Designing a minibinder for a Linum S-protein homolog

A tryptophan, flanked by serine and glycine, lies on the strand that runs through this binding site. The target is an S-protein homolog from Linum, and the binder is a 67-residue minibinder. All structures and outcomes here come from a model's predictions, and none from experiment.

Target sequence: MVIHKKLQFAAVLLATVVAALATNQPDNLPNELTVHVISNLRDKILIVHCQSESFDLGARVLEIGRGFSWGFRRKFNTHFRCDLAVEDKRLTVDAFVNGGTYRKYIYVRDSGVYGEDLIAVWRQI

Starting binder: DEFFDLPDGIFYEQPEYEDRDPNRRRRPDYLALFDANGRLLAFIPGRNDDEMRALFRAAVARILAAR

Co-folded model of the target and the binder:
């Protein structure tokens, strides 16, 4: 039932007052957003460092098939960026921008970094 | 807000796994709460969803009470 919470982030965007009157769906406007970073690298370790102006998640190492997600309280101007490194390649991506309600999934693959579509391709460092 | 009842300056993290089946449910092994500088404030071991929500709420309450 974790899917229930994720799907509701987009739906809750519509109305705070209406959400207060709703009954069986969690009525939360998403004060909380989640970003999910998942390694789909075939045989390489991913080094990732995500941060915003307010939060520094620290650098971490993701082994093959692993990832992490974080949740934070939505603020007016929250912006997360992630620095990604795989061997001698690196990339910086915007993991979260603007004040929208989002469950953001980011997949790091051998060919590049993907959300719903390709976000960026690797660059030699 | 009340959905996870997160106070200001706190974020949580949980592990993720490669999703090879779009219908397979993600199950976190833990949920960890941190302050804005990444200092660990609480660690919630993996349980079923209802238990983890209860432990999460209790941890947030303790963190707020200690402020």
């Amino acid at each position: 039932m974790v899917i229930h919470k994720k799907l509701q982030f987009a739906a809750v965007l519509l109305a705070t007052v209406v959400a207060a009157l709703a009954t069986n769906q969690p009525d939360n406007l998403p004060n909380e957003l989640t970003v999910h970073v998942i390694s789909n690298l075939r045989d390489k370790i991913l080094i990732v460092h995500c941060q915003s102006e307010s939060f520094d998640l620290g650098a971490r190492v993701l082994e093959i098939g692993r990832g992490f997600s974080w949740g934070f309280r939505r603020k007016f101007n929250t912006h997360f960026r992630c620095d990604l490194a795989v061997e001698d390649k690196r990339l910086t991506v915007d993991a979260f921008v603007n004040g929208g309600t989002y469950r953001k999934y980011i997949y790091v693959r051998d060919s590049g970094v993907y959300g719903e579509d390709l976000i960026a391709v690797w660059r030699q460092i | 807000d009340e959905f996870f009842d997160l106070p200001d300056g706190i974020f949580y993290e949980q592990p993720e796994y490669e999703d090879r089946d779009p219908n397979r449910r993600r199950r976190p092994d833990y949920l960890a709460l941190f302050d804005a500088n990444g200092r660990l404030l609480a660690f919630i071991p993996g349980r079923n969803d209802d238990e983890m929500r209860a432990l999460f709420r209790a941890a947030v309450a303790r963190i707020l009470a200690a402020r």

The tryptophan is target W70. In the starting complex, the binder's first strand runs alongside it, with binder Y12, Q14 and E16 making backbone hydrogen bonds to target G71, S69 and G67. Binder D8 and E13 form salt bridges with target K75 and R60, and binder F11 rests on target F55 and L57. Each mutant is made from the incumbent, the best design so far, and compared with it. Changes always refer to binder residues.

1. L6Y is predicted to destabilize the complex severely. In the incumbent, this loop leucine lies against target E32 and F72, while the mutant cannot be placed on the target with confidence. Tyrosine brings a larger, rigid ring with a polar tip, which may fit poorly where a compact aliphatic group sits. The starting design remains the incumbent.

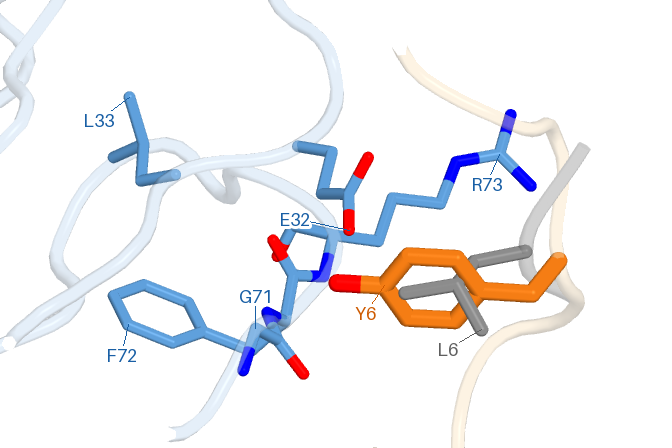
L6Y near target E32, F72 and R73, with the old side chain in gray, the new one in orange and target residues in blue. Throughout, dashed lines are the polar contacts of just the one model drawn; the text counts only contacts that most of the models share.

2. F3H comes out ahead in the prediction. The phenylalanine, in the binder's N-terminal loop, touches target P26, whereas the histidine lies against target P30 and E32. A smaller, polar ring plausibly suits the neighborhood of a glutamate. The binder also moves: its F11 trades target L57 for F72, its F34 meets target F55, and its A36 leaves target F55 and D56. The gain may therefore not be purely local. H3 is carried forward.

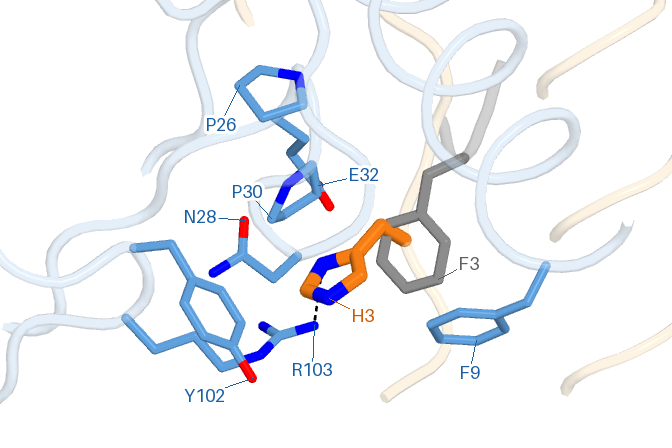
F3H with target P26, P30 and E32.

3. E16D makes binding much less likely, by the model. Binder E16, on the paired strand, hydrogen-bonds to target H36 and S69 and fits against target H36 and G67 through S69. No reliable arrangement emerges with aspartate. Since the charge is retained and only a methylene is lost, reach appears to matter here. The change is dropped.

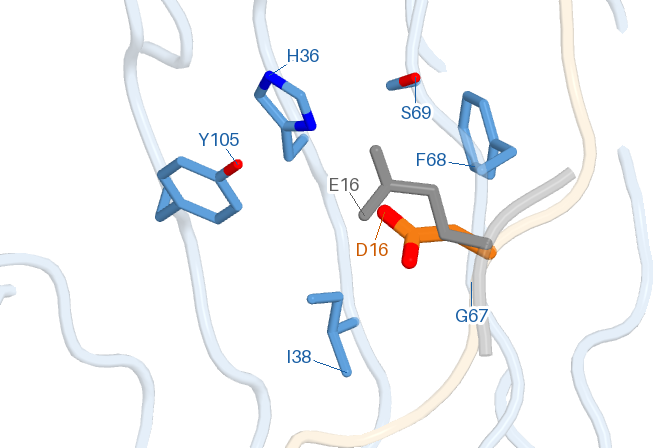
E16D beside target H36, G67, F68 and S69.

4. E2D and E16K together are predicted to impair binding sharply, and the incumbent stays. Binder E2 is a loop residue with no lasting target contact. Lysine at position 16 has ample length, but it replaces a hydrogen-bond acceptor near target H36 and S69 with a positively charged donor. The model finds no convincing complex. Given the result with aspartate, position 16 is the likelier cause, although the two changes are not separated.

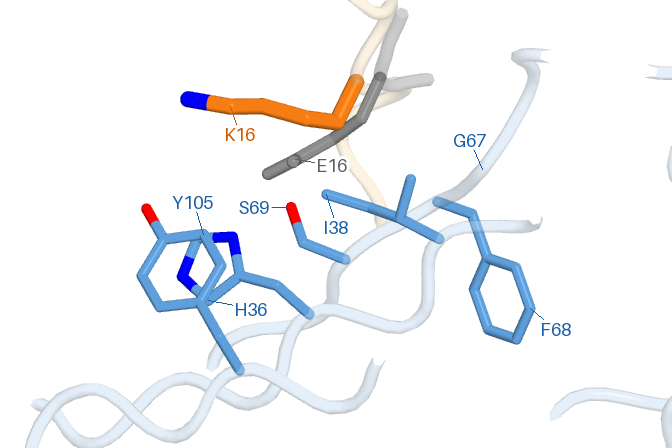
E16K among target H36, I38 and S69.

5. With F4W and Y17W, the mutant comes out behind in the prediction. Binder F4, in the loop, leans on target E32 and hydrogen-bonds to it through the backbone, while binder Y17, on the strand, leans on target R66. Both tryptophans keep those partners, but the pose shifts and the hydrogen bond at position 4 is gone. The larger rings find no new contacts, and the cost cannot be assigned to either one. Neither is kept.

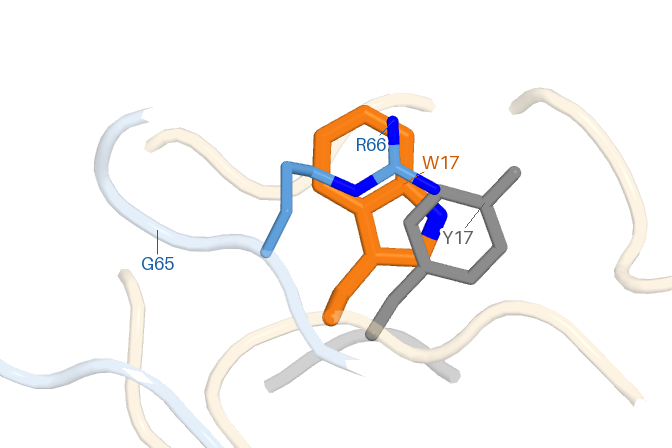
Y17W next to target G65 and R66.

6. H3S is predicted to destabilize the complex greatly. Histidine covers part of target P30 and E32, and with serine the binder's placement becomes uncertain. Both phenylalanine and histidine support a modelled complex, so this position seems to need the surface of a ring, with polarity alone being insufficient. The incumbent keeps H3.

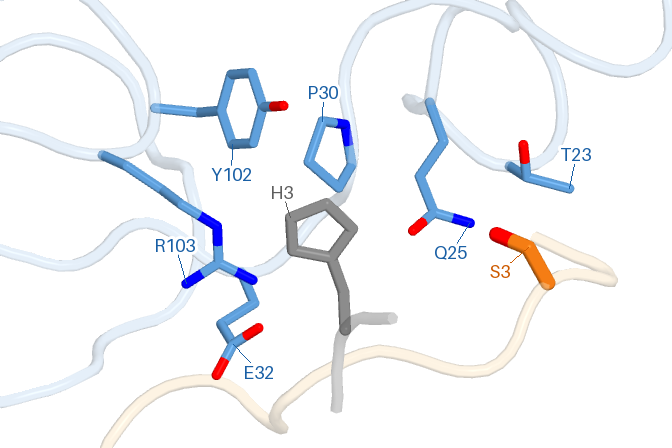
H3S in the region of target P30 and E32.

7. D5H combined with D21I is predicted to improve binding. Binder D5 hydrogen-bonds to target N31, but the histidine only grazes target P30. In another loop, binder D21 has no steady partner, and the isoleucine settles against target G65, where the absence of a side chain leaves room to approach the backbone. That new packing is an appealing explanation, though neither change is tested alone.

As the pose adjusts, binder F11 returns from target F72 to L57, and binder A36 regains target F55. Binder H3 loses target P30, binder L6 loses a backbone hydrogen bond to target R73, and binder R27 approaches the similarly charged target R66. This mutant becomes the incumbent.

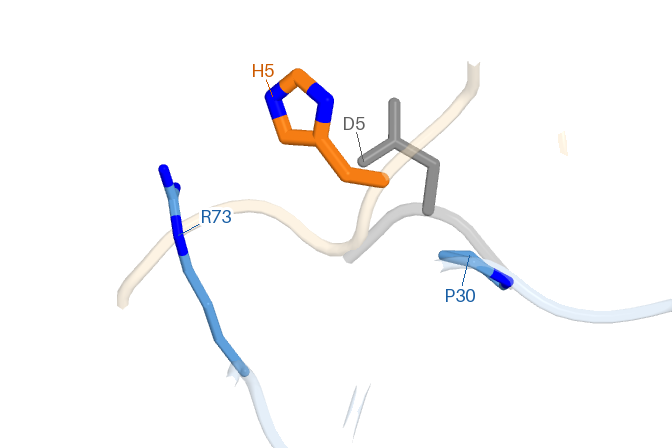
D5H with target P30 and R73.

8. L6R falls far behind in the prediction and is discarded. The leucine now rests on target F72, and the arginine mutant has no dependable binding geometry. A long cationic side chain is a poor substitute for a hydrophobic contact, particularly with target R73 next door. Taken with tyrosine, this suggests that position 6 prefers something compact and nonpolar.

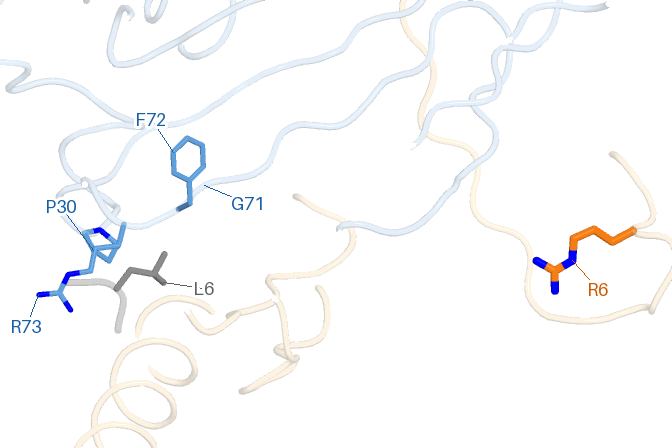
L6R near target F72 and R73.

9. The E13A mutant is less likely to bind, by the model. Binder E13 projects from the strand to form a salt bridge with target R60 and to lie against target W70. Alanine merely brushes target R60, S69 and W70, and the binder shifts. The loss probably reflects both jobs of a glutamate, whose carboxylate pairs with the arginine while its carbon chain can cover part of the indole. E13 stays.

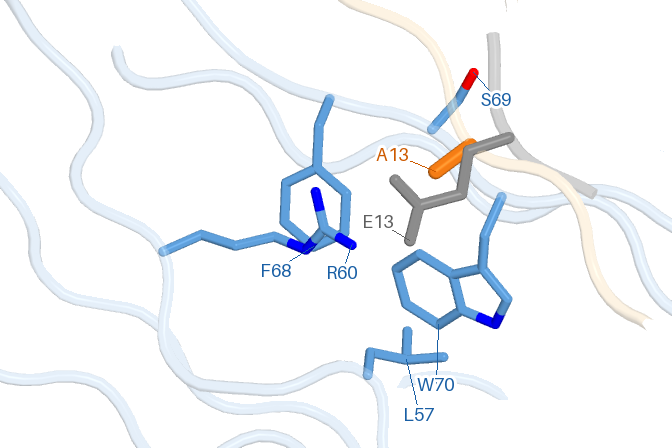
E13A facing target R60, S69 and W70.

10. F4W paired with R20D is predicted to impair binding heavily. In this incumbent, binder F4 sits on target P30, and binder R20, in the loop after the strand, only skims target N40. The mutant is not docked with any certainty. Tryptophan at position 4 has already appeared in a losing pair, but the background differs and the charge reversal at position 20 could also contribute. Both changes are set aside.

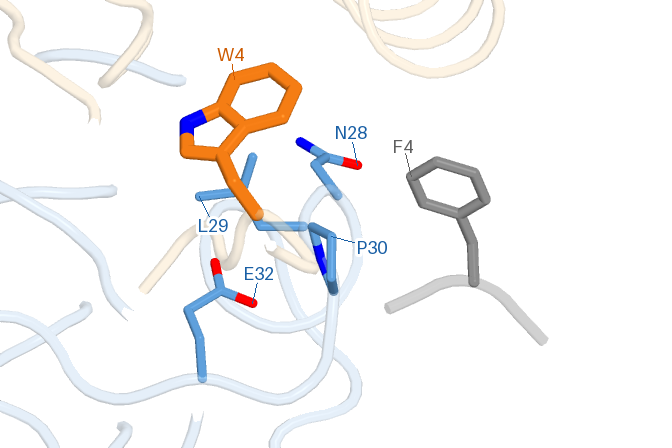
F4W with target L29, P30 and E32.

11. F4L is predicted to destabilize the complex by a wide margin. Leucine still touches target P30, as phenylalanine does, but the binder rearranges. Its L6 gains target E32, its Y12 gains target P30 and its Q14 gains target L29, while the hydrogen bond from binder Y12 to target E32 disappears. The phenyl ring may help hold this end of the interface in position, and the added packing evidently does not compensate. F4 is retained.

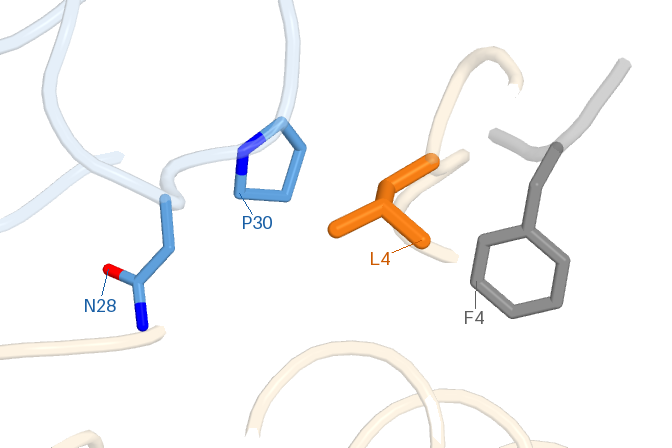
F4L beside target N28 and P30.

12. E18Q leaves the binder much less likely to bind, by the model. Binder E18, just past the strand, hydrogen-bonds to target N40 and meets target G65 through both packing and a backbone hydrogen bond. Glutamine gives no trustworthy model of the complex. It has nearly the same shape and can also form hydrogen bonds, so the contacts do not explain a loss this large. The incumbent is unchanged.

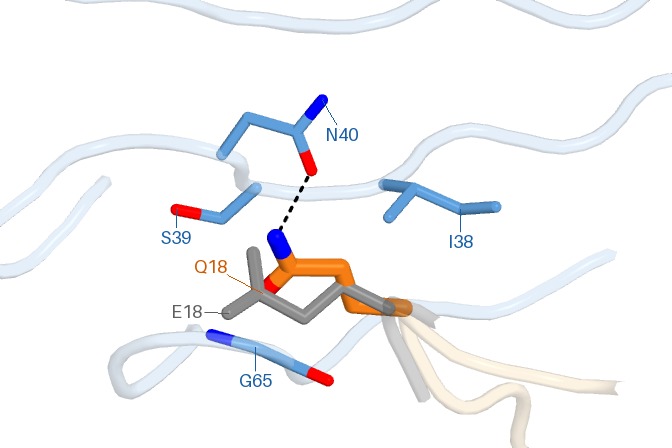
E18Q with target S39, N40 and G65.

13. P15L comes out far behind in the prediction. The proline makes only glancing contact with target G67 and F68, yet with leucine the model cannot settle on a pose. Position 15 lies between binder Q14 and E16, both of which pair with the target backbone. Proline may restrain the chain in a useful shape, or leucine may simply be too bulky. The proline stays.

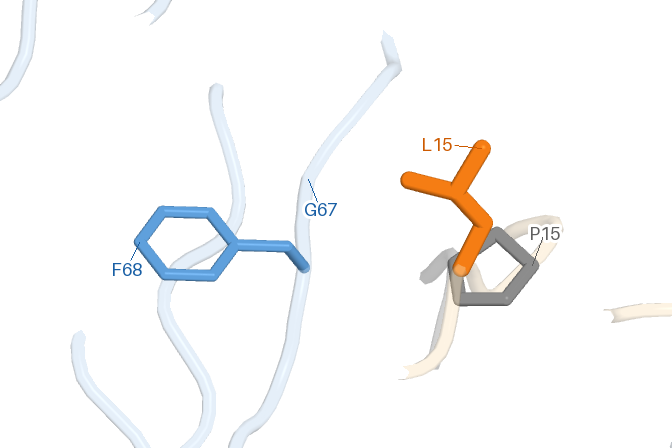
P15L against target G67 and F68.

14. For I21Y, the change is predicted to impair binding drastically. Isoleucine nestles against target G65, whereas the tyrosine mutant has no well-defined place on the target. A long aromatic side chain may be hard to accommodate so near the target backbone, where a short branched one fits and an aspartate is tolerated. I21 remains.

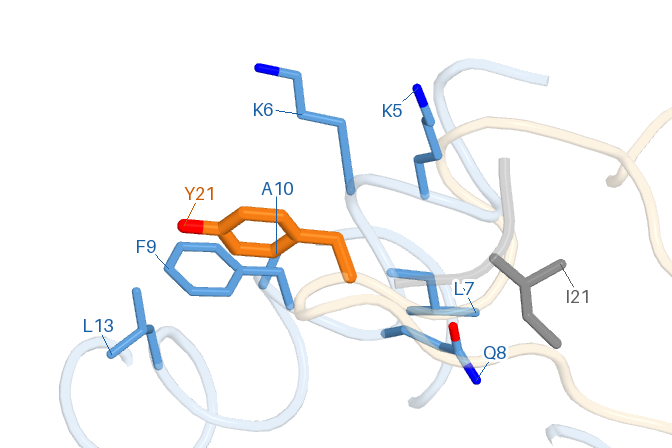
I21Y shown with target K5, L7, F9 and L13.

15. Y12R is predicted to destabilize the complex strongly and is not kept. The tyrosine packs against target L29, E32 and G71, hydrogen-bonds to target E32, and pairs with the backbone of target G71. Arginine could in principle form a salt bridge with that glutamate, but no credible complex results. A broad, rigid ring over the glycine probably matters more than complementary charge.

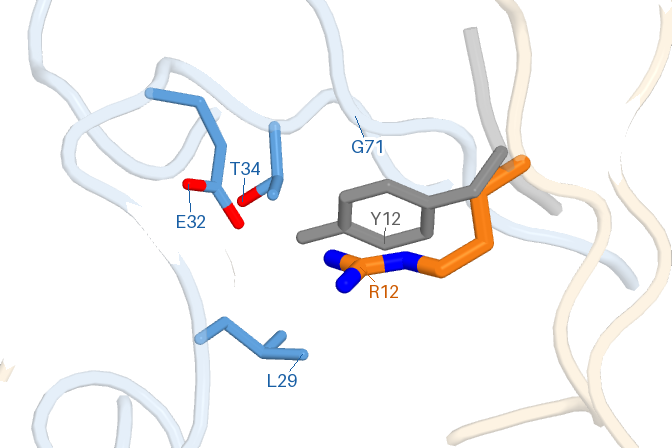
Y12R among target L29, E32, T34 and G71.

16. With D8Y, binding is far less likely, by the model. This loop aspartate forms a salt bridge with target K75, which a neutral tyrosine cannot preserve, and the mutant's orientation is left unresolved. The lost charge pair is the simplest explanation, although aspartate may also help shape the loop. The incumbent keeps D8.

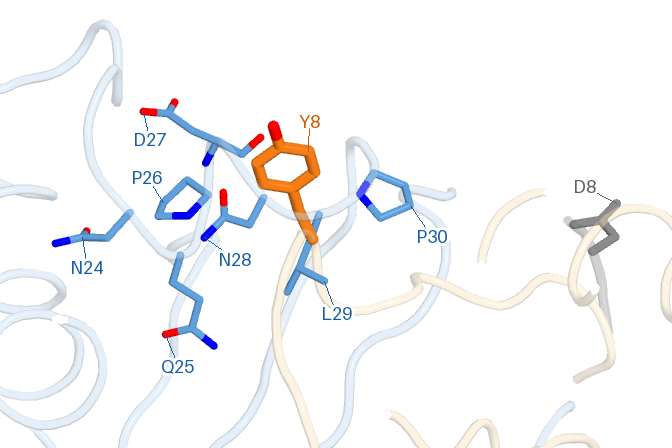
D8Y shown with target N24 through P30.

17. E18N is predicted to improve binding greatly. Asparagine keeps the glutamate's hydrogen bond to target N40 and its packing and backbone bond with target G65, and it adds a hydrogen bond to the backbone of target S39. The pose shifts, bringing binder R20 near target R42 despite their shared positive charge. Because glutamine fares so poorly, removing the negative charge cannot be the whole explanation. The shorter side chain probably holds its amide at the right distance from the target backbone. N18 is carried forward.

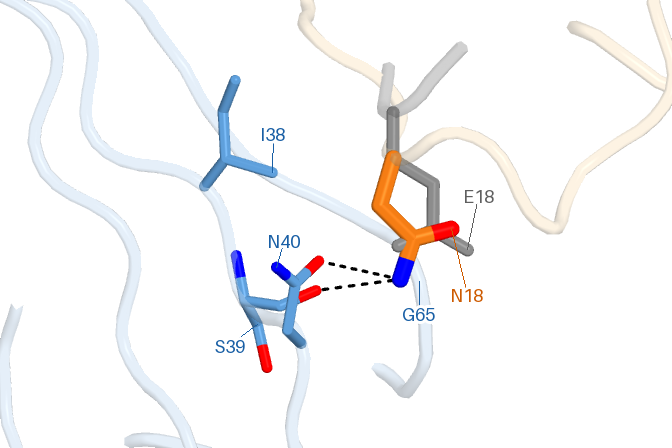
E18N with target I38, S39, N40 and G65.

The best design overall carries F3H, D5H, E18N and D21I. It comes out far ahead of the starting binder in the prediction, with a confidently modelled interface.

Final binder: DEHFHLPDGIFYEQPEYNDRIPNRRRRPDYLALFDANGRLLAFIPGRNDDEMRALFRAAVARILAAR

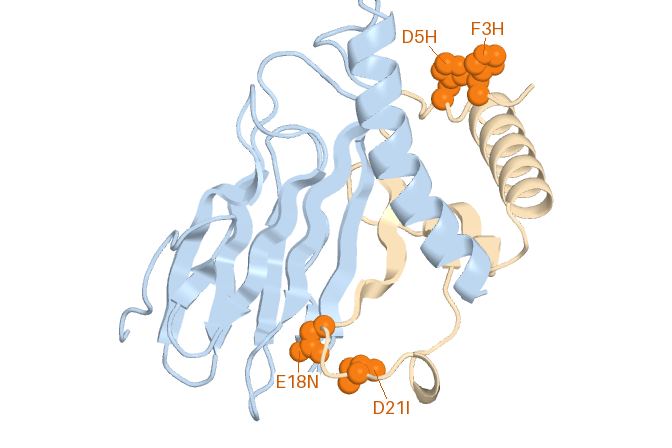
The whole final complex, with the target in pale blue, the binder in pale orange and the side chains that differ from the start as orange spheres.

The predictions favor a binder that pairs its backbone with target G65, G67, S69 and G71 and places well-fitted side chains along that stretch. On the binder's strand, they favor tyrosine at position 12 for target E32 and G71, glutamate at 13 for target R60, proline at 15, and a full-length glutamate at 16 for target H36 and S69. Just beyond it, they favor the short amide of asparagine at 18 for target S39 and N40. Isoleucine at 21 fits against target G65, although its benefit is seen only together with H5.

In the binder's N-terminal loop, the model prefers leucine at 6 on target F72 and aspartate at 8 opposite target K75. It also prefers histidine at 3 and phenylalanine at 4, even though neither has a steady contact in the final complex. Binder F11 and A36 cover the patch around target F55, but these positions are untested.

The changes to avoid, by these predictions, are bulky or charged replacements at binder position 6, tyrosine at 21, loss of the rings at 3, 4 or 12, loss of the acids at 8 or 13, and leucine at 15. Even conservative swaps call for care, since aspartate at 16 and glutamine at 18 both carry large predicted costs.